# Fitting a helical minibinder to an ester cyclase sheet

The site on this Sinomonas mesophila ester cyclase posed a problem of mixed chemistry. Its strands presented small and medium nonpolar side chains, bordered by an acidic loop and scattered charges of both signs. A binder had to cover the nonpolar surface while accommodating those charges. Nothing was tested at the bench: all structures and changes in binding are a model's predictions.

Target sequence: MTVEDVRRLDEDGVAAWDSHDPDRFVGMFADGFEFRESSLPEPLTTTDQVREYMNSWFTAFPDLHVAATDRVISDDSVAGEIEFTGTHTGPLTAGGQQIPATGKSVRSTAAYLFHVKDGKISSFSARPDTMDLMMQLGIMGSPSAGQ

Starting binder sequence: MSLLEELKENAKHMTAKELAEAFHEIMKELEASGDPEELEEFWAFFEEALQEYRRKRKKKKKKKKKKKK

Predicted starting complex, target first:
């Protein structure tokens, strides 16, 4: 693939999240893919698992918006960061905890890295800034930093 | 020296392709080792490296504008 082809794939992925379209996103994945997210104990390896993961975010933030901010793109990989916004009106699973709706609005980030093989995503890794998100939701306790 | 330490020392001199490939290779190693502290350190550096790469790209664009004159 060219760098331009990989850039279009990345733009499609961001658009799938921003439009709340899990089928669009999972359609980008190669057979035998791995999807990792830093809070998950094991990689997701089926499209149903990835669809369920995405829908958990859309349940927590029904008005979720996603946009890329920084990207480094090669002919077979993307390293990037997205910014997301939303209002926490449904249950959220973060840091191994289920967090009831807080009603708070957030603007936070997630880092992501994916590799492309034969025009499809073969591996995808993501790390939401969970500490920042929890602080914005008001569920992170005292900021006794360094303790 | 770990792969992450090598990346931290060399990232300023890498192209976009080299940086993206290095991130991918390091992620594969960290997933195999399962060291959560090193993985968190990787993601922190990842974000810093993306910002530095953007800053270098802006400098290159300014240099190209001067050469065209």
């Amino acid at each position: 693939m060219t760098v331009e082809d990989v850039r279009r794939l990345d733009e499609d992925g961001v658009a799938a999240w921003d439009s709340h379209d899990p089928d669009r996103f999972v359609g980008m994945f190669a057979d035998g893919f791995e999807f990792r997210e830093s809070s998950l104990p094991e990689p997701l390896t089926t499209t149903d698992q990835v669809r369920e993961y995405m829908n958990s975010w859309f349940t927590a933030f029904p008005d979720l918006h996603v946009a890329a901010t920084d990207r480094v793109i090669s002919d077979d990989s993307v390293a990037g960061e997205i910014e997301f916004t939303g209002t926490h009106t449904g249950p959220l699973t973060a840091g191994g905890q289920q967090i009831p709706a807080t009603g708070k609005s957030v603007r936070s980030t997630a880092a992501y890295l994916f590799h492309v093989k034969d025009g499809k995503i073969s591996s995808f890794s993501a790390r939401p800034d969970t500490m920042d998100l929890m602080m914005q939701l008001g569920i992170m306790g005292s900021p006794s930093a360094g303790q | 020296m770990s792969l992450l330490e090598e990346l931290k020392e060399n990232a300023k001199h890498m192209t976009a392709k080299e940086l993206a490939e290095a991130f991918h290779e390091i992620m594969k190693e960290l997933e195999a080792s399962g060291d959560p502290e090193e993985l968190e350190e990787f993601w922190a550096f990842f974000e810093e490296a993306l910002q530095e790469y953007r800053r270098k790209r802006k400098k290159k664009k300014k240099k190209k504008k001067k050469k065209k004159k």

The 69-residue binder began with its second and third helices against the sheet. Binder A16, L19, A20, L50 and Y53 gathered around target V72, while binder F23, M27, W43 and F46 covered the neighboring strands. Each mutant was made from, and compared with, the current lead, meaning the best design up to that point.

## 1. E21K and R57K

Predicted binding was stronger with E21K and R57K, and this mutant became the current lead. In the second helix, E21 had faced the like charges of target D75 and D76. Lysine formed salt bridges with both and rested against target S74, while binder A20 gained a backbone hydrogen bond to target S77. In the third helix, R57 had only grazed target R71, and K57 made no lasting contact. The charge reversal was the likelier cause, though it was not tested alone.

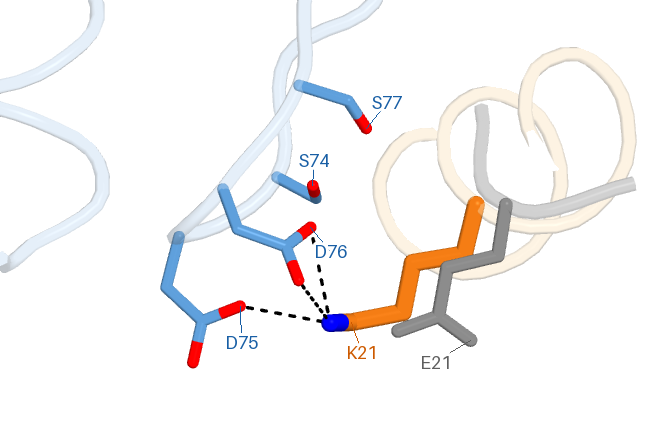
E21K beside target S74, D75, D76 and S77, with the old side chain gray, the new one orange and target residues blue. Here and below, any dashes link polar atoms that lie close in one sampled model; the text counts only contacts that most of the models share.

## 2. A16S and F23S

The pair A16S and F23S was predicted to be severely deleterious. Within the second helix, A16 had touched target V72, and F23 had covered target A79 and L113. The mutant could not be placed reliably on the target. Small polar serines probably left nonpolar surface poorly covered, but either replacement could have been responsible.

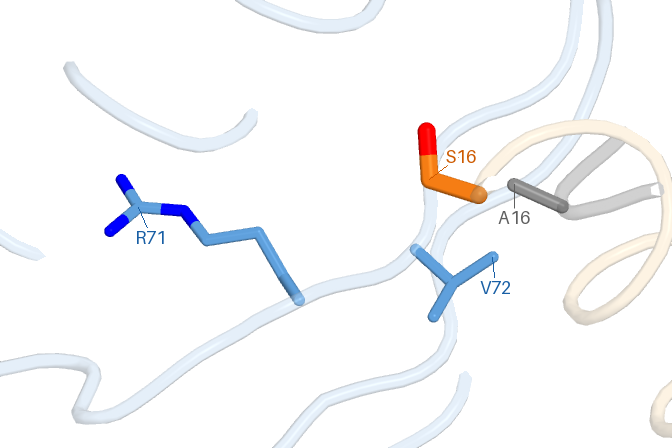
A16S near target R71 and V72.

## 3. H24Y

H24Y gave a poorer predicted binder. The second-helix histidine had both leaned against target H115 and hydrogen-bonded to it, whereas tyrosine kept only the packing. In this background, the larger ring apparently offered nothing to make up for the lost bond.

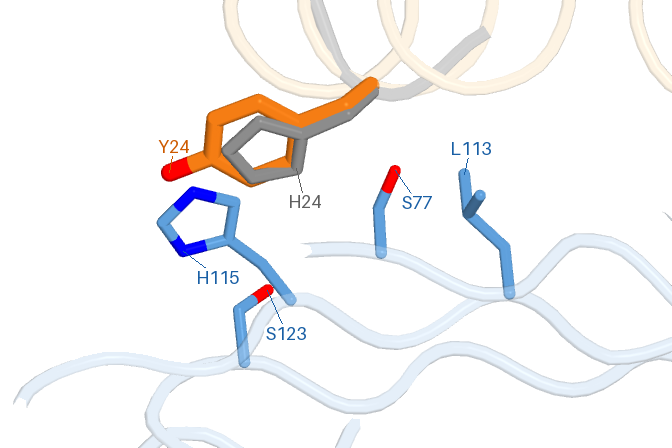
H24Y among target S77, L113, H115 and S123.

## 4. K21E and E31R

Together, K21E and E31R had a negative predicted effect. Position 21 again faced target D75 and D76 with a like charge, and the backbone bond from binder A20 to target S77 disappeared. Farther along the helix, R31 put a positive charge beside target R36, where glutamate had formed a salt bridge. Both replacements traded attraction for repulsion, so both may have contributed.

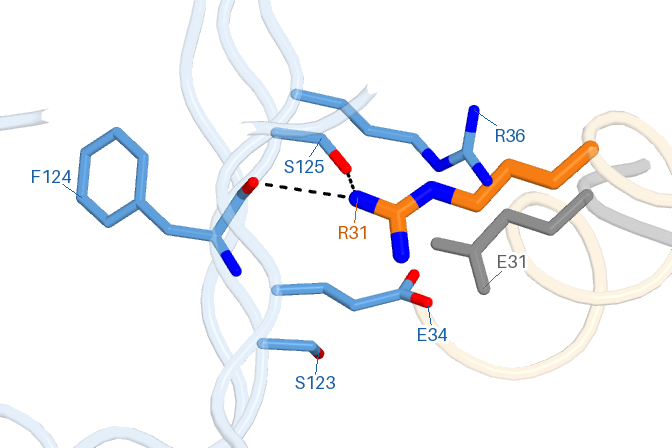
E31R near target E34, R36 and S125.

## 5. E31A

With E31A alone, predicted binding was much weaker, and no dependable bound arrangement emerged. Glutamate had packed against target R36 and paired with its charge, and alanine was too short and uncharged to do the same. That pairing seemed to outweigh any repulsion from nearby target E34.

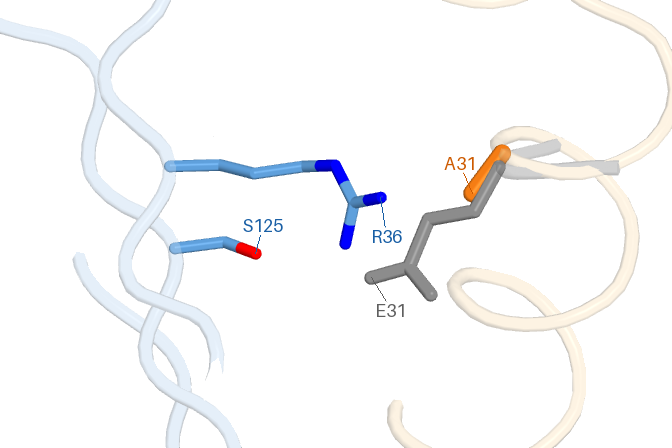
E31A, overlaid on the earlier design's pose, with target R36 and S125.

## 6. L50W

L50W made a far poorer predicted binder. Leucine had reached from the third helix to target V72 and G80, and with tryptophan the docking became uncertain. Because glycine has no side chain, the helix could lie close to the strand here, plausibly leaving too little room for an indole ring.

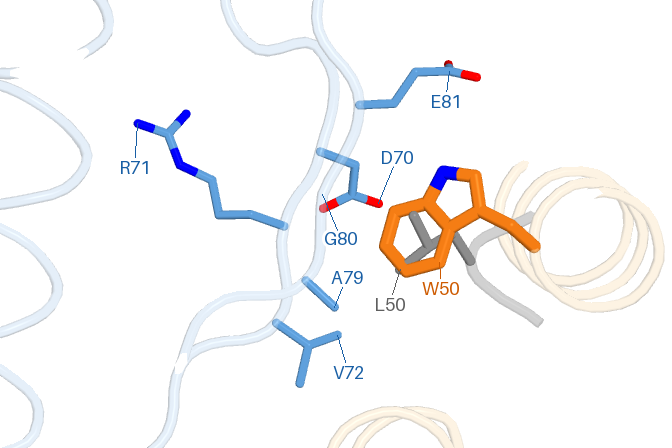
L50W beside target V72, A79, G80 and their neighbors.

## 7. K21L and F46V

The predicted effect of K21L with F46V was strongly negative, and the mutant had no trustworthy pose. Leucine could not supply the salt bridges from K21 to target D75 and D76. Valine, short and less suited to helices, replaced a third-helix ring that had covered target A79, G80 and A111. The two possible costs could not be separated.

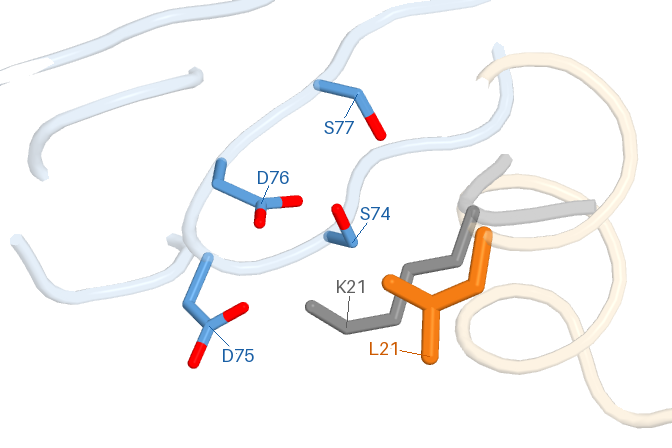
K21L, superposed on the earlier design's pose, near target S74, D75, D76 and S77.

## 8. F46M

F46M was predicted to be beneficial and was carried forward. Of the phenylalanine's partners, target A79, G80 and A111, methionine kept only A79. Elsewhere, however, binder K17 reached target V3, binder W43 met target Y112, and binder E47 met target A111. A flexible side chain that was still long and nonpolar may have let the helices settle more comfortably onto the sheet.

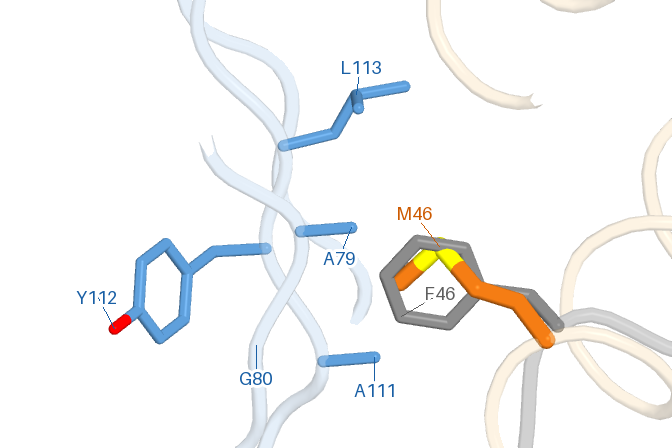
F46M near target A79, G80, A111 and L113.

## 9. A20I and Y53V

Predicted binding was weaker after A20I and Y53V. Isoleucine kept the alanine's packing with target V72 and I73 and touched target S77, but lost the backbone hydrogen bond to it. In the third helix, V53 still met target V72, as tyrosine had. Binder H24 gained packing, while binder A16 and L19 left target V72 and binder K17 left target V3. Extra bulk at position 20 may have tilted the second helix, although Y53V could also have mattered.

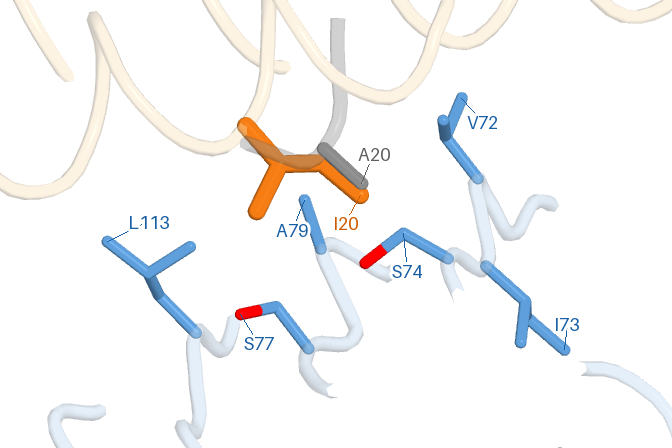
A20I among target V72, I73, S74 and S77.

## 10. A20G and E47Q

Combining A20G with E47Q produced a poorer predicted binder. Glycine, which tends to destabilize helices, gave up the alanine's packing and backbone bond and only brushed target S77 and H115. Nearby binder residues A16, K17 and K21 lost packing too, though K17 paired with target D75. In the third helix, Q47 turned repulsion from target E81 into a hydrogen bond but lost a salt bridge to target R127. Either replacement could have caused the decline.

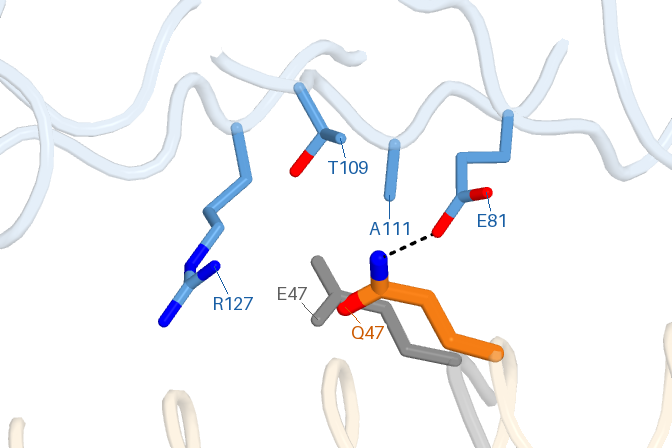
E47Q near target E81, T109, A111 and R127.

## 11. E40D

E40D was predicted to be roughly neutral and was not kept. The third-helix glutamate had formed a salt bridge with target R127, while the shorter aspartate found no steady partner. That bridge therefore seemed dispensable in this lead, perhaps because binder E47 had also been pairing with R127.

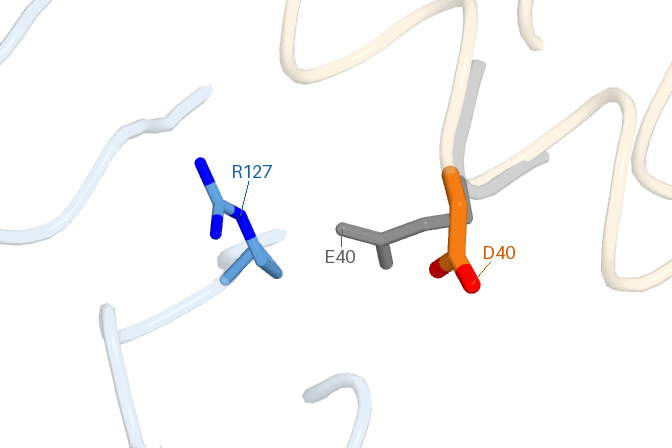
E40D with target R127.

## 12. K17E and Q51R

K17E and Q51R yielded a better predicted binder, which took over as the current lead. In the second helix, glutamate rested on target V3 and S74 just as lysine had. In the third, a glutamine that scarcely reached target E81 became an arginine that formed a salt bridge with it. This new pairing was the most visible explanation, but neither replacement was isolated.

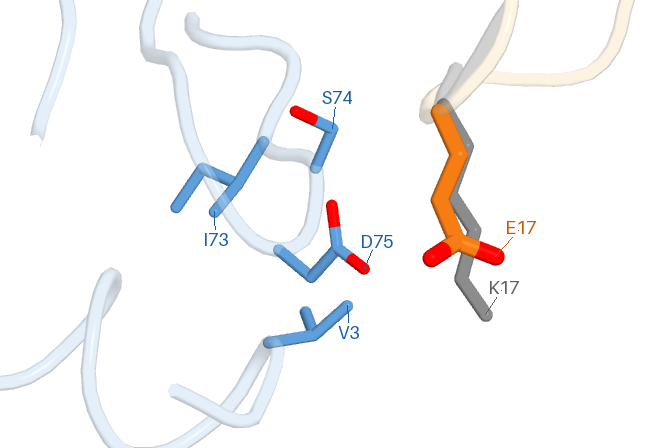
K17E near target V3, I73, S74 and D75.

## 13. F45V

Predicted binding was essentially unchanged by F45V, so the current lead stayed. Neither side chain at this third-helix position made sustained contact with the target, which fitted the outcome. The salt bridge from binder E47 to target R127 disappeared without evident cost.

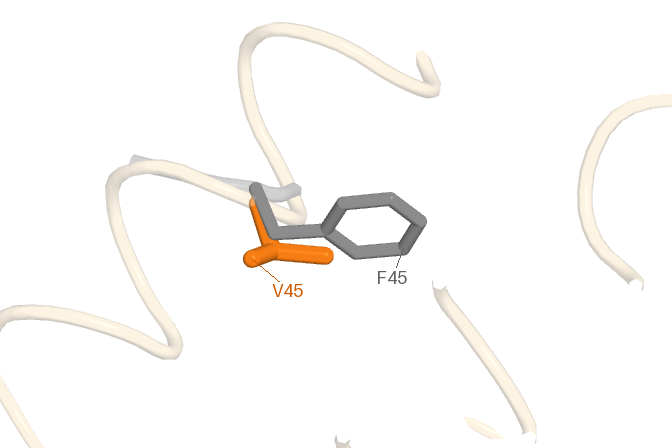
F45V, with no target residue close enough to be drawn.

## 14. L19Y

L19Y had a large negative predicted effect. Leucine had been part of the second-helix cluster around target V72, and with tyrosine no convincing complex was found. The rigid ring and its hydroxyl may have crowded that cluster or disturbed the binder's own packing.

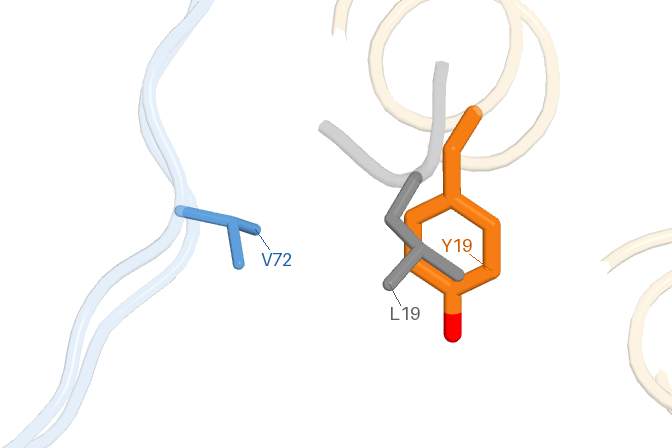
L19Y, laid over the earlier design's pose, beside target V72.

## 15. E17F and H24Y

The mutant carrying E17F and H24Y was a much poorer predicted binder, with no reliable placement. E17 had lain against target V3 and S74, and H24 against target H115. A bulky nonpolar ring may have suited the polar loop edge badly, but H24Y had already been unfavorable alone, so E17F could not take all the blame.

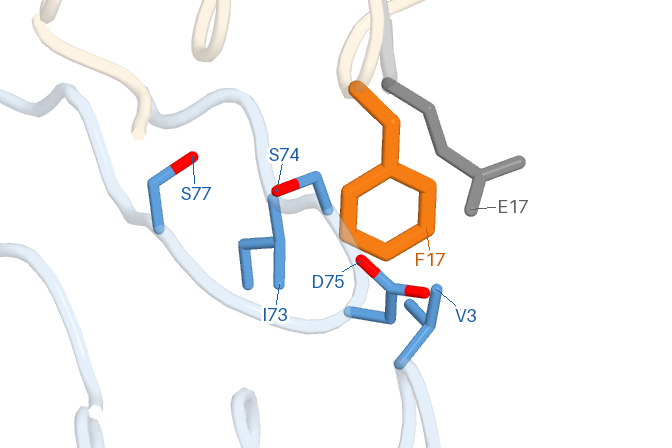
E17F, overlaid on the earlier design's pose, near target V3, I73, S74 and D75.

## 16. E17W and K21L

Predicted binding was far weaker with E17W and K21L, and the binder's position was again uncertain. Both original residues had touched target S74, and K21 had paired with target D75 and D76. Two hydrophobic replacements probably matched this acidic loop poorly. As in mutant 7, K21L came with another change, leaving its own share unknown.

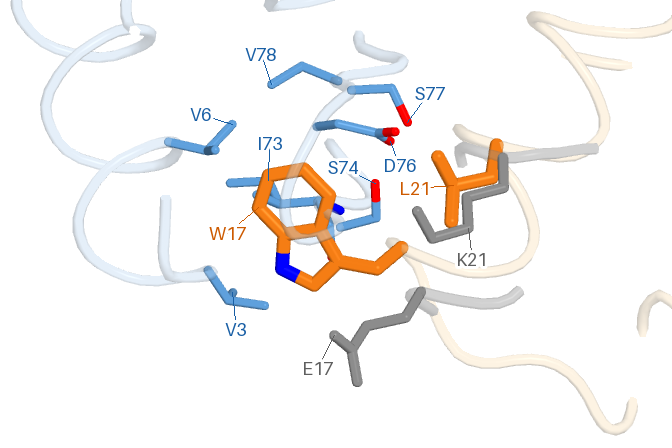
E17W and K21L, superposed on the earlier design's pose, near target V3, S74, D76 and S77.

## 17. H24Y and E47V

H24Y with E47V was predicted to be beneficial, and both replacements were kept. Tyrosine packed against target L113 as well as H115, and in this lead the histidine had no hydrogen bond to lose. Valine only skimmed target E81 and A111, giving up the bridge to target R127 but removing a like charge beside E81. Since H24Y had featured in two poorer mutants, the gain may have come from E47V or from a background that now suited tyrosine.

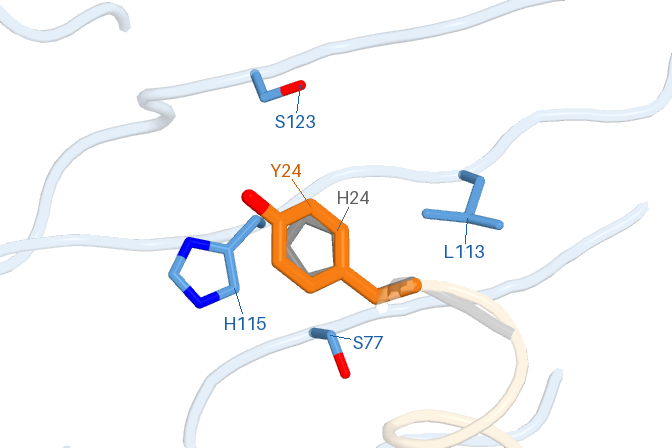
H24Y beside target S77, L113, H115 and S123.

## The resulting design

Mutant 17 was the best overall, a far better predicted binder than the start, with a confidently modelled interface. It carried K17E, E21K, H24Y, F46M, E47V, Q51R and R57K.

Final binder sequence: MSLLEELKENAKHMTAEELAKAFYEIMKELEASGDPEELEEFWAFMVEALREYRRKKKKKKKKKKKKKK

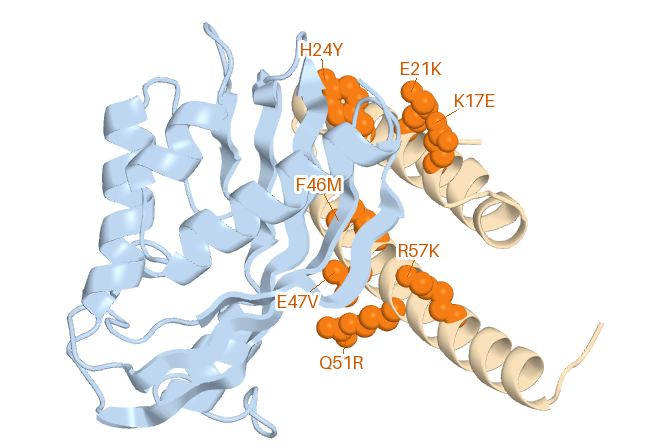
The whole final complex, with the target pale blue, the binder pale orange and side chains that differ from the start as orange spheres.

## What the target wanted

The predictions favored a closely fitted nonpolar center. Around target V72, A79 and G80, that meant alanine at binder position 20, leucine at 19 and 50, and flexible methionine at 46. Binder A16 and F23 were best left nonpolar, although they were only changed together. Binder M27 and W43 covered the adjoining strands but were never varied.

At the rim, the predictions favored complementary charges: binder K21 for target D75 and D76, binder E31 for target R36, and binder R51 for target E81. Only E31 was tested alone. Bridges to target R127 appeared expendable one at a time, and binder Y24 helped, if at all, only in the final background with V47.

The predictions argued against large aromatics at binder positions 19 and 50 and against losing the acid at 31. Less directly, they discouraged growing or shrinking A20 and placing hydrophobic residues at 17 and 21, beside the target's acidic loop.